Scientist: The target is a bacterial plasmid stabilization system protein.

Target sequence: MKVIFLKSFLSDIKKVKDKGLKSRIKKLILEIEAAKSLEEITGVKKMRGYSIAYRIRMGDYRLGLYKETDCVELARFLKRNDIYKVFPK

Starting nanobody sequence: QLQLVETGGGLVKPGGSLRLSCVVSGFTSIAYIMAWVRQAPGKELEWVSSILLVLGTPYYEDSVKGRFTISTDNAKNTLYLQMSSLKPEDTAVYYCARLNGSDIFADDNHWGQGTQVTVSS

The predicted pose of the binder on its target:
């Protein structure tokens, strides 16, 4: 699937300093790019009450994204205790 | 202020190679993608290649895959585009850009002045 990086997502991952976490983020993005659908991705859930918002679990972290017709927009990457304060709105 | 300065353009024969450089200076408090975008005479801007800096992940337009390589040298704050197997169709002004998302047409992107690449016999 085509991946679009939103400004908020880039700001979130810029703060990541741990090399292991960076590697895991990179692998997840590659998995999303290779996938035919979000349902192929382990730990994916559709957000209750939203038509196009999803999250993917990665340990203590969550990747928030929007599924559009022709692409996936990566919106946020935060710890589970923080992401639902700002995603989805 | 963020400034982008491209160098390394020139005239080269078909099948030749060039390396473009973009020196980045200024304030960098915003997450970003670095990109190369080109404009051939009489044509619109065409995205060529990008690199997601925090992860080091490169991306390429289909027509340049296997011929062009994007890279960075963080110690020199420099973005590179290694071009090989150059074709006349690669003739363009090449711009270095800093993108705040994947959209090259966004108003909050930053651009260099461009460097001319001419591929001709």
């Amino acid at each position: 699937m085509k991946v679009i990086f939103l400004k908020s997502f880039l700001s979130d991952i810029k703060k990541v300093k741990d090399k292991g976490l960076k590697s895991r983020i990179k692998k997840l993005i590659l998995e999303i790019e290779a996938a035919k659908s979000l349902e192929e991705i382990t730990g994916v859930k559709k957000m209750r009450g939203y038509s196009i918002a999803y999250r993917i679990r990665m340990g203590d972290y969550r990747l928030g994204l929007y599924k559009e017709t022709d692409c996936v927009e990566l919106a946020r990457f935060l710890k589970r205790n923080d992401i639902y304060k700002v995603f989805p709105k | 202020q963020l400034q982008l300065v491209e160098t390394g353009g020139g005239l080269v024969k078909p099948g030749g190679s060039l390396r473009l450089s973009c020196v980045v200076s200024g304030f960098t408090s915003i997450a970003y993608i670095m990109a190369w975008v080109r404009q051939a005479p009489g044509k619109e801007l065409e995205w060529v290649s990008s690199i997601l800096l925090v992860l080091g992940t490169p991306y390429y337009e289909d027509s340049v895959k296997g011929r062009f390589t994007i890279s960075t040298d963080n110690a020199k704050n420099t973005l590179y585009l290694q071009m090989s197997s150059l074709k006349p169709e690669d003739t363009a002004v090449y711009y270095c850009a800093r993108l705040n998302g994947s959209d090259i047409f966004a108003d909050d992107n930053h651009w260099g002045q461009g460097t001319q690449v001419t591929v001709s016999s």

Colleague: All structures and binding outcomes here are computed predictions, not experimental measurements.

Scientist: Numbering each chain sequentially, what does Thr57→Leu in the binder's CDR2 do?

Colleague: It underperforms the start in silico. Thr57 only grazes target Lys26, and the leucine variant has no reliable pose, so contacts cannot explain why.

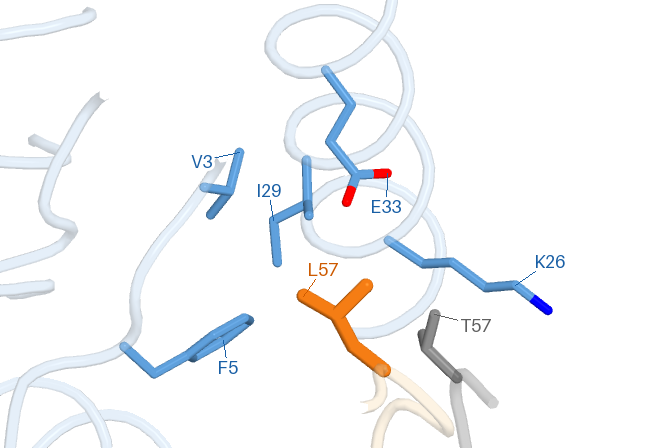
Thr57→Leu near target Lys26 and Ile29, with the old side chain gray, the new one orange and target residues blue. The close-ups each come from a single predicted structure, whose polar contacts are dashed; the description keeps to bonds found in a majority of the models.

Scientist: Back at the start, what about Ile30→Asp/Leu55→Gln/Tyr59→Lys?

Colleague: A predicted loss, with the binder's placement uncertain. Ile30 has no stable contact, but Leu55 rests against target Ile13 and Lys22, and Tyr59 meets target Phe5 and hydrogen-bonds to Glu33. Polar replacements may sacrifice that packing.

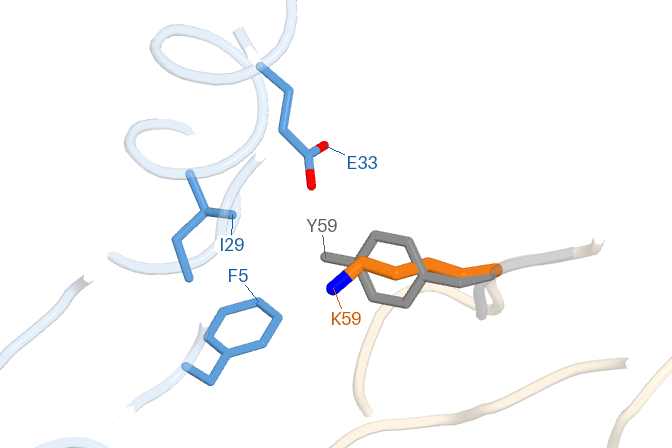
Tyr59→Lys overlaid on the baseline pose, near target Phe5 and Glu33.

Scientist: And Ile30→Gly/Leu52→Ile/Thr57→Leu?

Colleague: A large predicted gain, making this the baseline. Leu57 lies against Lys26, Ile29 and Leu30 on a target helix, a good match for a nonpolar side chain. Ile52 keeps the contact with target Phe5, binder Ile33 loses its own, and position 30 still has no lasting partner. Since Leu57 alone underperforms, it apparently needs one or both companions.

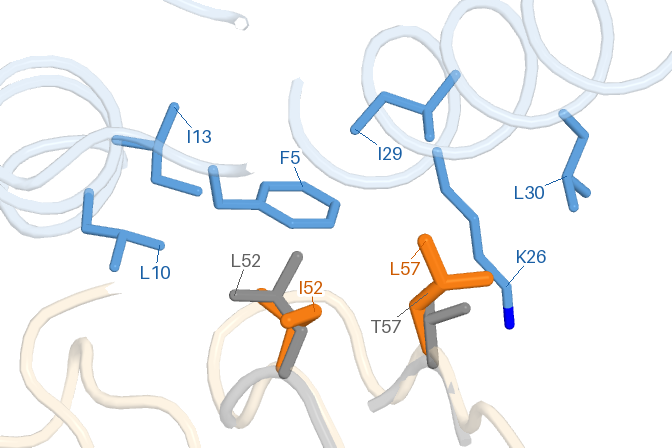
Leu52→Ile/Thr57→Leu with target Phe5, Lys26, Ile29 and Leu30.

Scientist: How does Leu55→Tyr/Gly56→Glu compare with that baseline?

Colleague: It is expected to hurt. Tyr55 keeps leucine's target partners, Ile13, Lys22 and Ile25, and adds packing and a backbone hydrogen bond to Lys26, which position 56 still only brushes. However, binder Val54 loses target Ile13, so perhaps the larger ring displaces its neighbor.

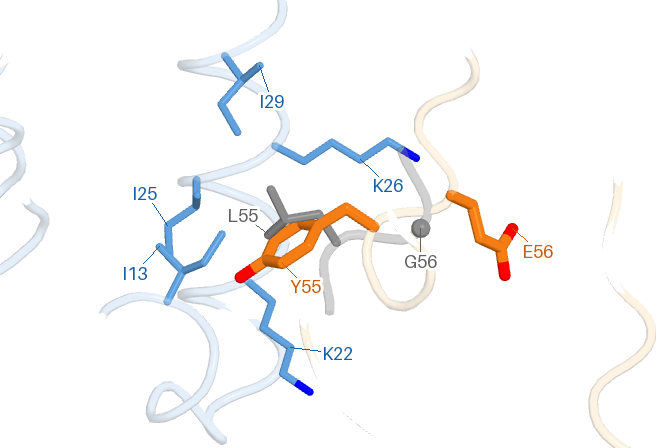
Leu55→Tyr/Gly56→Glu with target Ile13, Lys22, Ile25 and Lys26.

Scientist: What happens with Ile52→Leu/Leu57→Thr/Ser102→Asp?

Colleague: It underperforms heavily in silico, with no dependable pose. It undoes two retained substitutions and replaces CDR3's Ser102, which touches target Ile4 and hydrogen-bonds to the backbone of Phe5 through both its backbone and its hydroxyl. Any of the three could contribute.

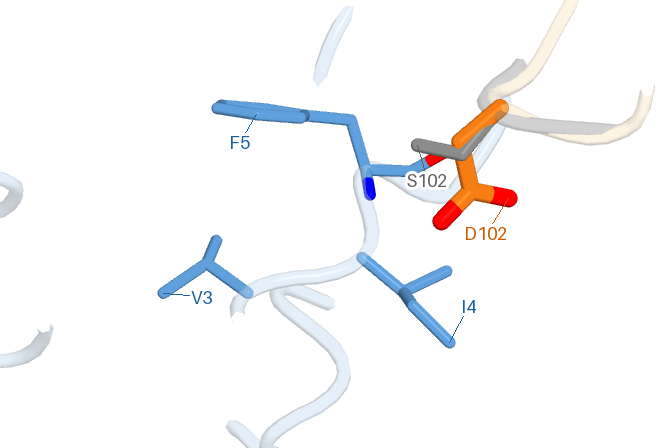
Ser102→Asp overlaid on the baseline pose, beside target Val3, Ile4 and Phe5.

Scientist: And Ile52→Leu/Val54→Ile/Asn100→Arg?

Colleague: The predicted loss is large, and the new contacts are uncertain. In the baseline, Ile52 meets target Phe5, Val54 meets Ile13 and Lys22, and Asn100 meets Lys7. Arginine might repel that last lysine, or the reshaped CDR2 side chains might fit poorly.

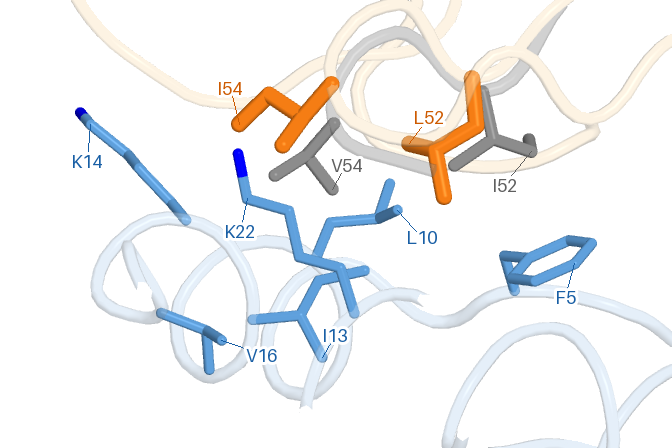
Ile52→Leu/Val54→Ile overlaid on the baseline pose, near target Phe5, Ile13 and Lys22.

Scientist: What about Ser29→Arg/Tyr59→Arg/Gly101→Glu?

Colleague: Roughly a tie in silico, so the baseline stays. Arg59 forms a salt bridge with target Glu33 but gives up Phe5. Glu101 settles against target Leu6 and Lys7, binder Ala31 gains target Leu10, and position 29 still just skims target Lys14. These exchanges may cancel out.

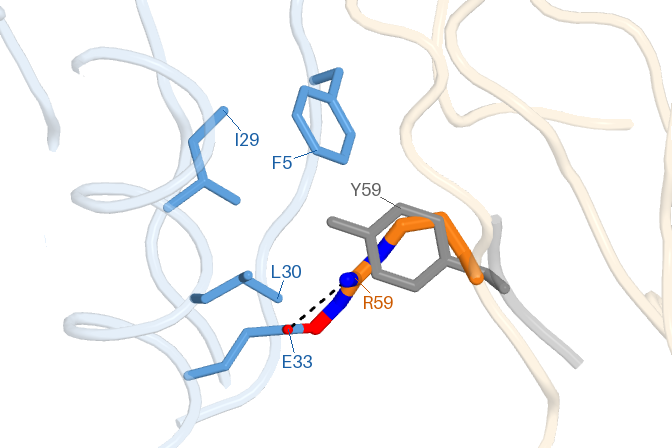
Tyr59→Arg with target Phe5 and Glu33.

Scientist: How does Gly56→Asp/Asn100→Arg/Ser102→Asp fare?

Colleague: It is expected to hurt badly, and cannot be placed reliably. Arg100 would bring positive charge toward target Lys7, while Asp102 lacks the hydroxyl that bonds to target Phe5's backbone. Both are plausible causes, though neither is isolated.

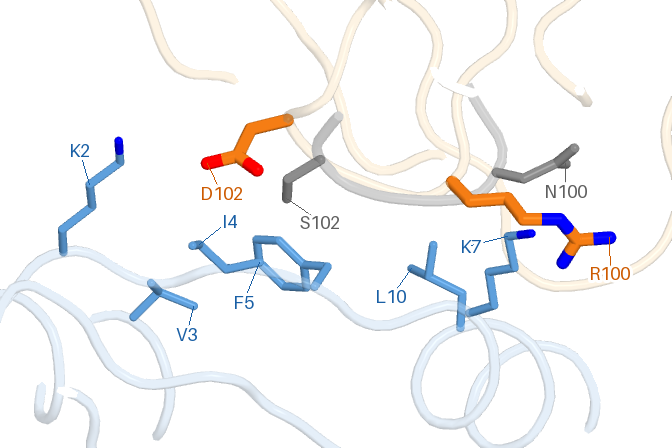
Asn100→Arg/Ser102→Asp overlaid on the baseline pose, near target Ile4, Phe5 and Lys7.

Scientist: And Gly56→Asp/Tyr59→Gln?

Colleague: This design outperforms the baseline in silico and replaces it. Position 56 goes from a glancing contact with target Lys26 to a backbone hydrogen bond. Gln59 preserves the packing against target Phe5 and the hydrogen bond to Glu33, suggesting a ring is unnecessary there. The credit belongs to the pair.

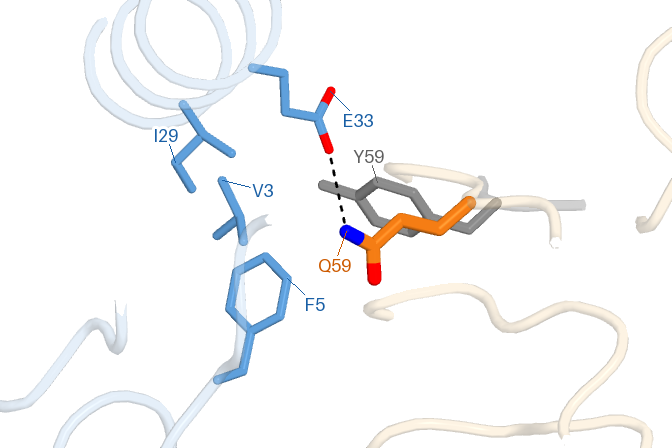
Tyr59→Gln with target Phe5 and Glu33.

Scientist: From there, what does Gln59→Lys/Ser102→Val do?

Colleague: It brings a predicted loss. Lys59 makes a salt bridge with target Glu33 but leaves Phe5. Val102 still touches target Ile4 but loses both hydrogen bonds to Phe5. Binder Tyr32 gains target Leu10 and Ser11, while binder Ala31, Val54 and Asp108 lose their contacts with Lys14, Lys22 and Lys7, respectively, the last a salt bridge.

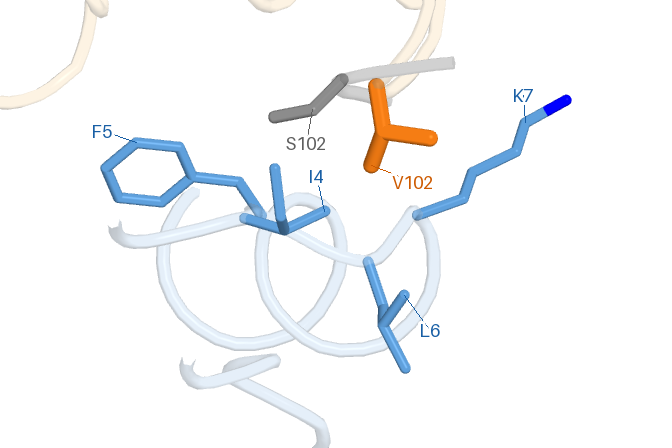
Ser102→Val with target Ile4, Phe5 and Lys7.

Scientist: What about Ile52→Asp/Asp108→Ser?

Colleague: A large predicted loss, without a trustworthy pose. Asp52 would put a charge against the nonpolar ring of target Phe5, and Ser108 cannot keep the salt bridge to target Lys7. Either could be costly.

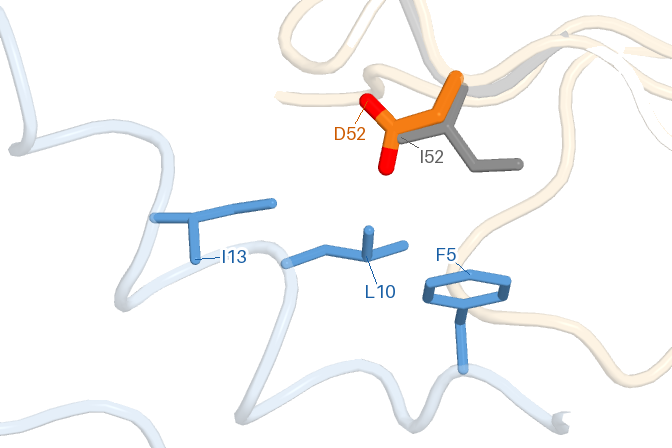
Ile52→Asp overlaid on the baseline pose, near target Phe5, Leu10 and Ile13.

Scientist: And Asn100→Asp/Gly101→Ser/Ser102→Phe, all in CDR3?

Colleague: That underperforms by a wide margin in silico, leaving the pose unresolved. This stretch normally runs beside target Ile4, Phe5 and Lys7. Phenylalanine removes serine's hydroxyl and may crowd the target strand, though the other substitutions could matter too.

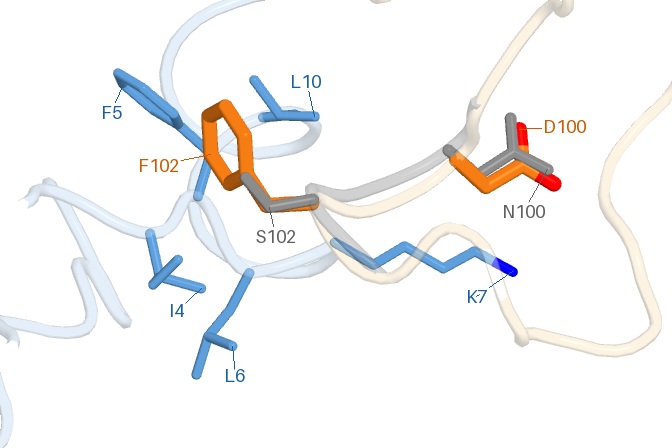
Asn100→Asp/Ser102→Phe overlaid on the baseline pose, near target Ile4, Phe5 and Lys7.

Scientist: What does Ala31→Gly in CDR1 do?

Colleague: It is expected to help, and becomes the baseline. Alanine sits against target Leu10 and Lys14, whereas glycine hardly reaches them, so contacts do not explain the gain. Extra backbone freedom might let the loop settle better.

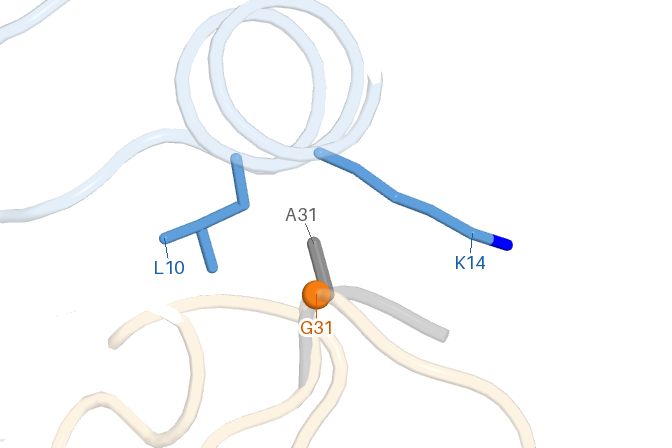
Ala31→Gly with target Leu10 and Lys14.

Scientist: How about Gly31→Asp/Leu57→His/Ser102→Val?

Colleague: The result is a steep predicted loss. Asp31 meets target Leu10 and hydrogen-bonds to Ser11. His57 trades target Lys26 for Phe5 and bonds to Glu33, while binder Gln59 switches from Glu33 to the backbone of target Val3. Binder Val54 gains target Lys14, and binder Leu55 loses Lys22. Val102 again lacks both bonds to target Phe5, and the new contacts apparently cannot compensate.

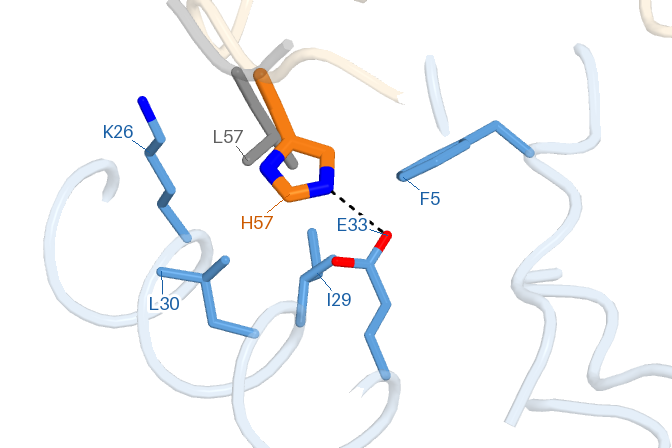
Leu57→His with target Phe5, Ile29, Leu30 and Glu33.

Scientist: And Gly31→Ala/Ile33→Asp/Gly101→Phe?

Colleague: It is expected to hurt greatly. Ala31 regains target Lys14, but Asp33 largely loses isoleucine's contact with target Leu10. Phe101 lies against target Lys7 and Leu10, and binder Leu57 gains Phe5. Meanwhile, binder Asn100 loses target Lys7, and Ser102 loses target Ile4 and its backbone pairing with Phe5. The bulky ring may push CDR3 out of position.

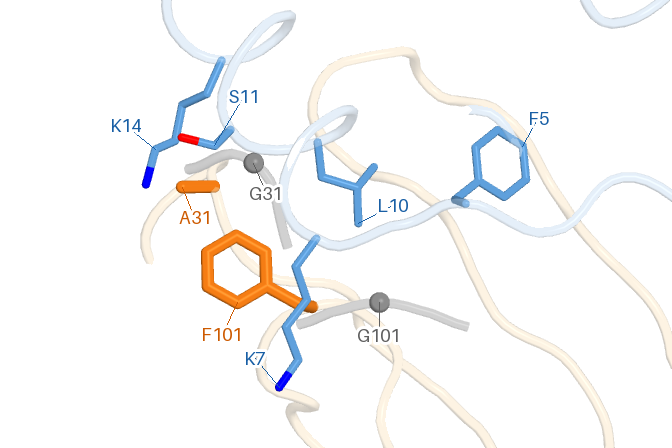
Gly31→Ala/Gly101→Phe with target Lys7, Leu10 and Lys14.

Scientist: What happens with Ser29→Glu/Ile52→Met/Ser102→Ile?

Colleague: It underperforms in silico. Position 29 stays without a stable partner, Met52 reaches target Leu10 as well as Phe5, and binder Gln59 adds a bond to target Val3's backbone. Ile102 keeps target Ile4 but loses both hydrogen bonds to Phe5, which may outweigh those additions.

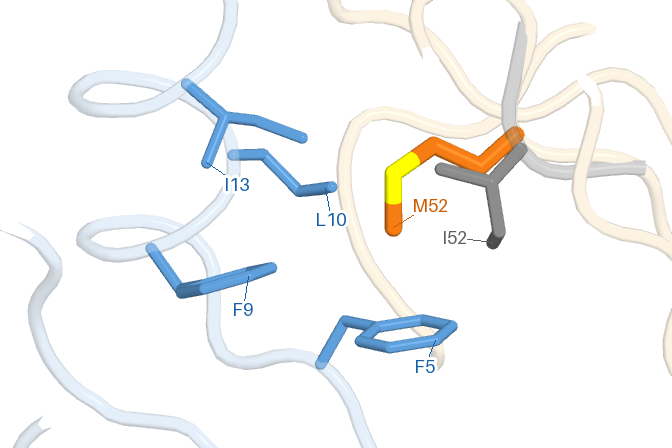
Ile52→Met with target Phe5 and Leu10.

Scientist: And Gly31→Met/Leu57→Ser/Ser102→Leu?

Colleague: A large predicted loss, with no reliable placement. Ser57 is probably too small and polar to cover target Lys26, Ile29 and Leu30, and Leu102 has no hydroxyl to offer the target backbone. Met31's share is unknown.

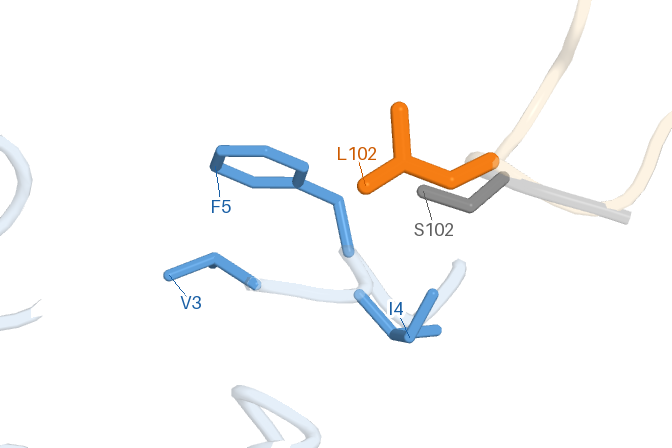
Ser102→Leu overlaid on the baseline pose, beside target Val3, Ile4 and Phe5.

Scientist: Which design is best overall?

Colleague: The one carrying Ile30→Gly/Ala31→Gly/Leu52→Ile/Gly56→Asp/Thr57→Leu/Tyr59→Gln. It far outperforms the start in silico, and its interface is confidently predicted.

Final sequence: QLQLVETGGGLVKPGGSLRLSCVVSGFTSGGYIMAWVRQAPGKELEWVSSIILVLDLPQYEDSVKGRFTISTDNAKNTLYLQMSSLKPEDTAVYYCARLNGSDIFADDNHWGQGTQVTVSS

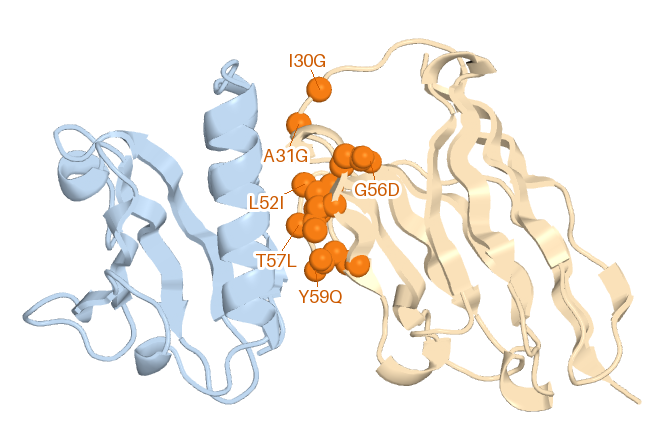
The final complex, with the target pale blue, the binder pale orange and side chains that differ from the start as orange spheres.

Scientist: What does this target want from a binder?

Colleague: The predictions favor a nonpolar CDR2 face: Ile52 on target Phe5, Val54 and Leu55 around target Ile13 and Lys22, and Leu57 across target Lys26, Ile29 and Leu30. Leu57 features in a gain only alongside Gly30 and Ile52. Around that face, they favor Asp56 and Gln59 hydrogen-bonding to target Lys26 and Glu33, with glycine at binder position 31 and Ile33 against target Leu10.

In CDR3, they favor small, polar Ser102 paired with target Phe5's backbone, plus Asn100 and acidic Asp108 beside target Lys7. Every design replacing Ser102 or Ile52 underperforms, though always with other substitutions present. With the same caveat, the predictions argue against charged or polar residues in the nonpolar face, arginine at binder position 100, and bulky rings at 55 or 101, even when they add contacts.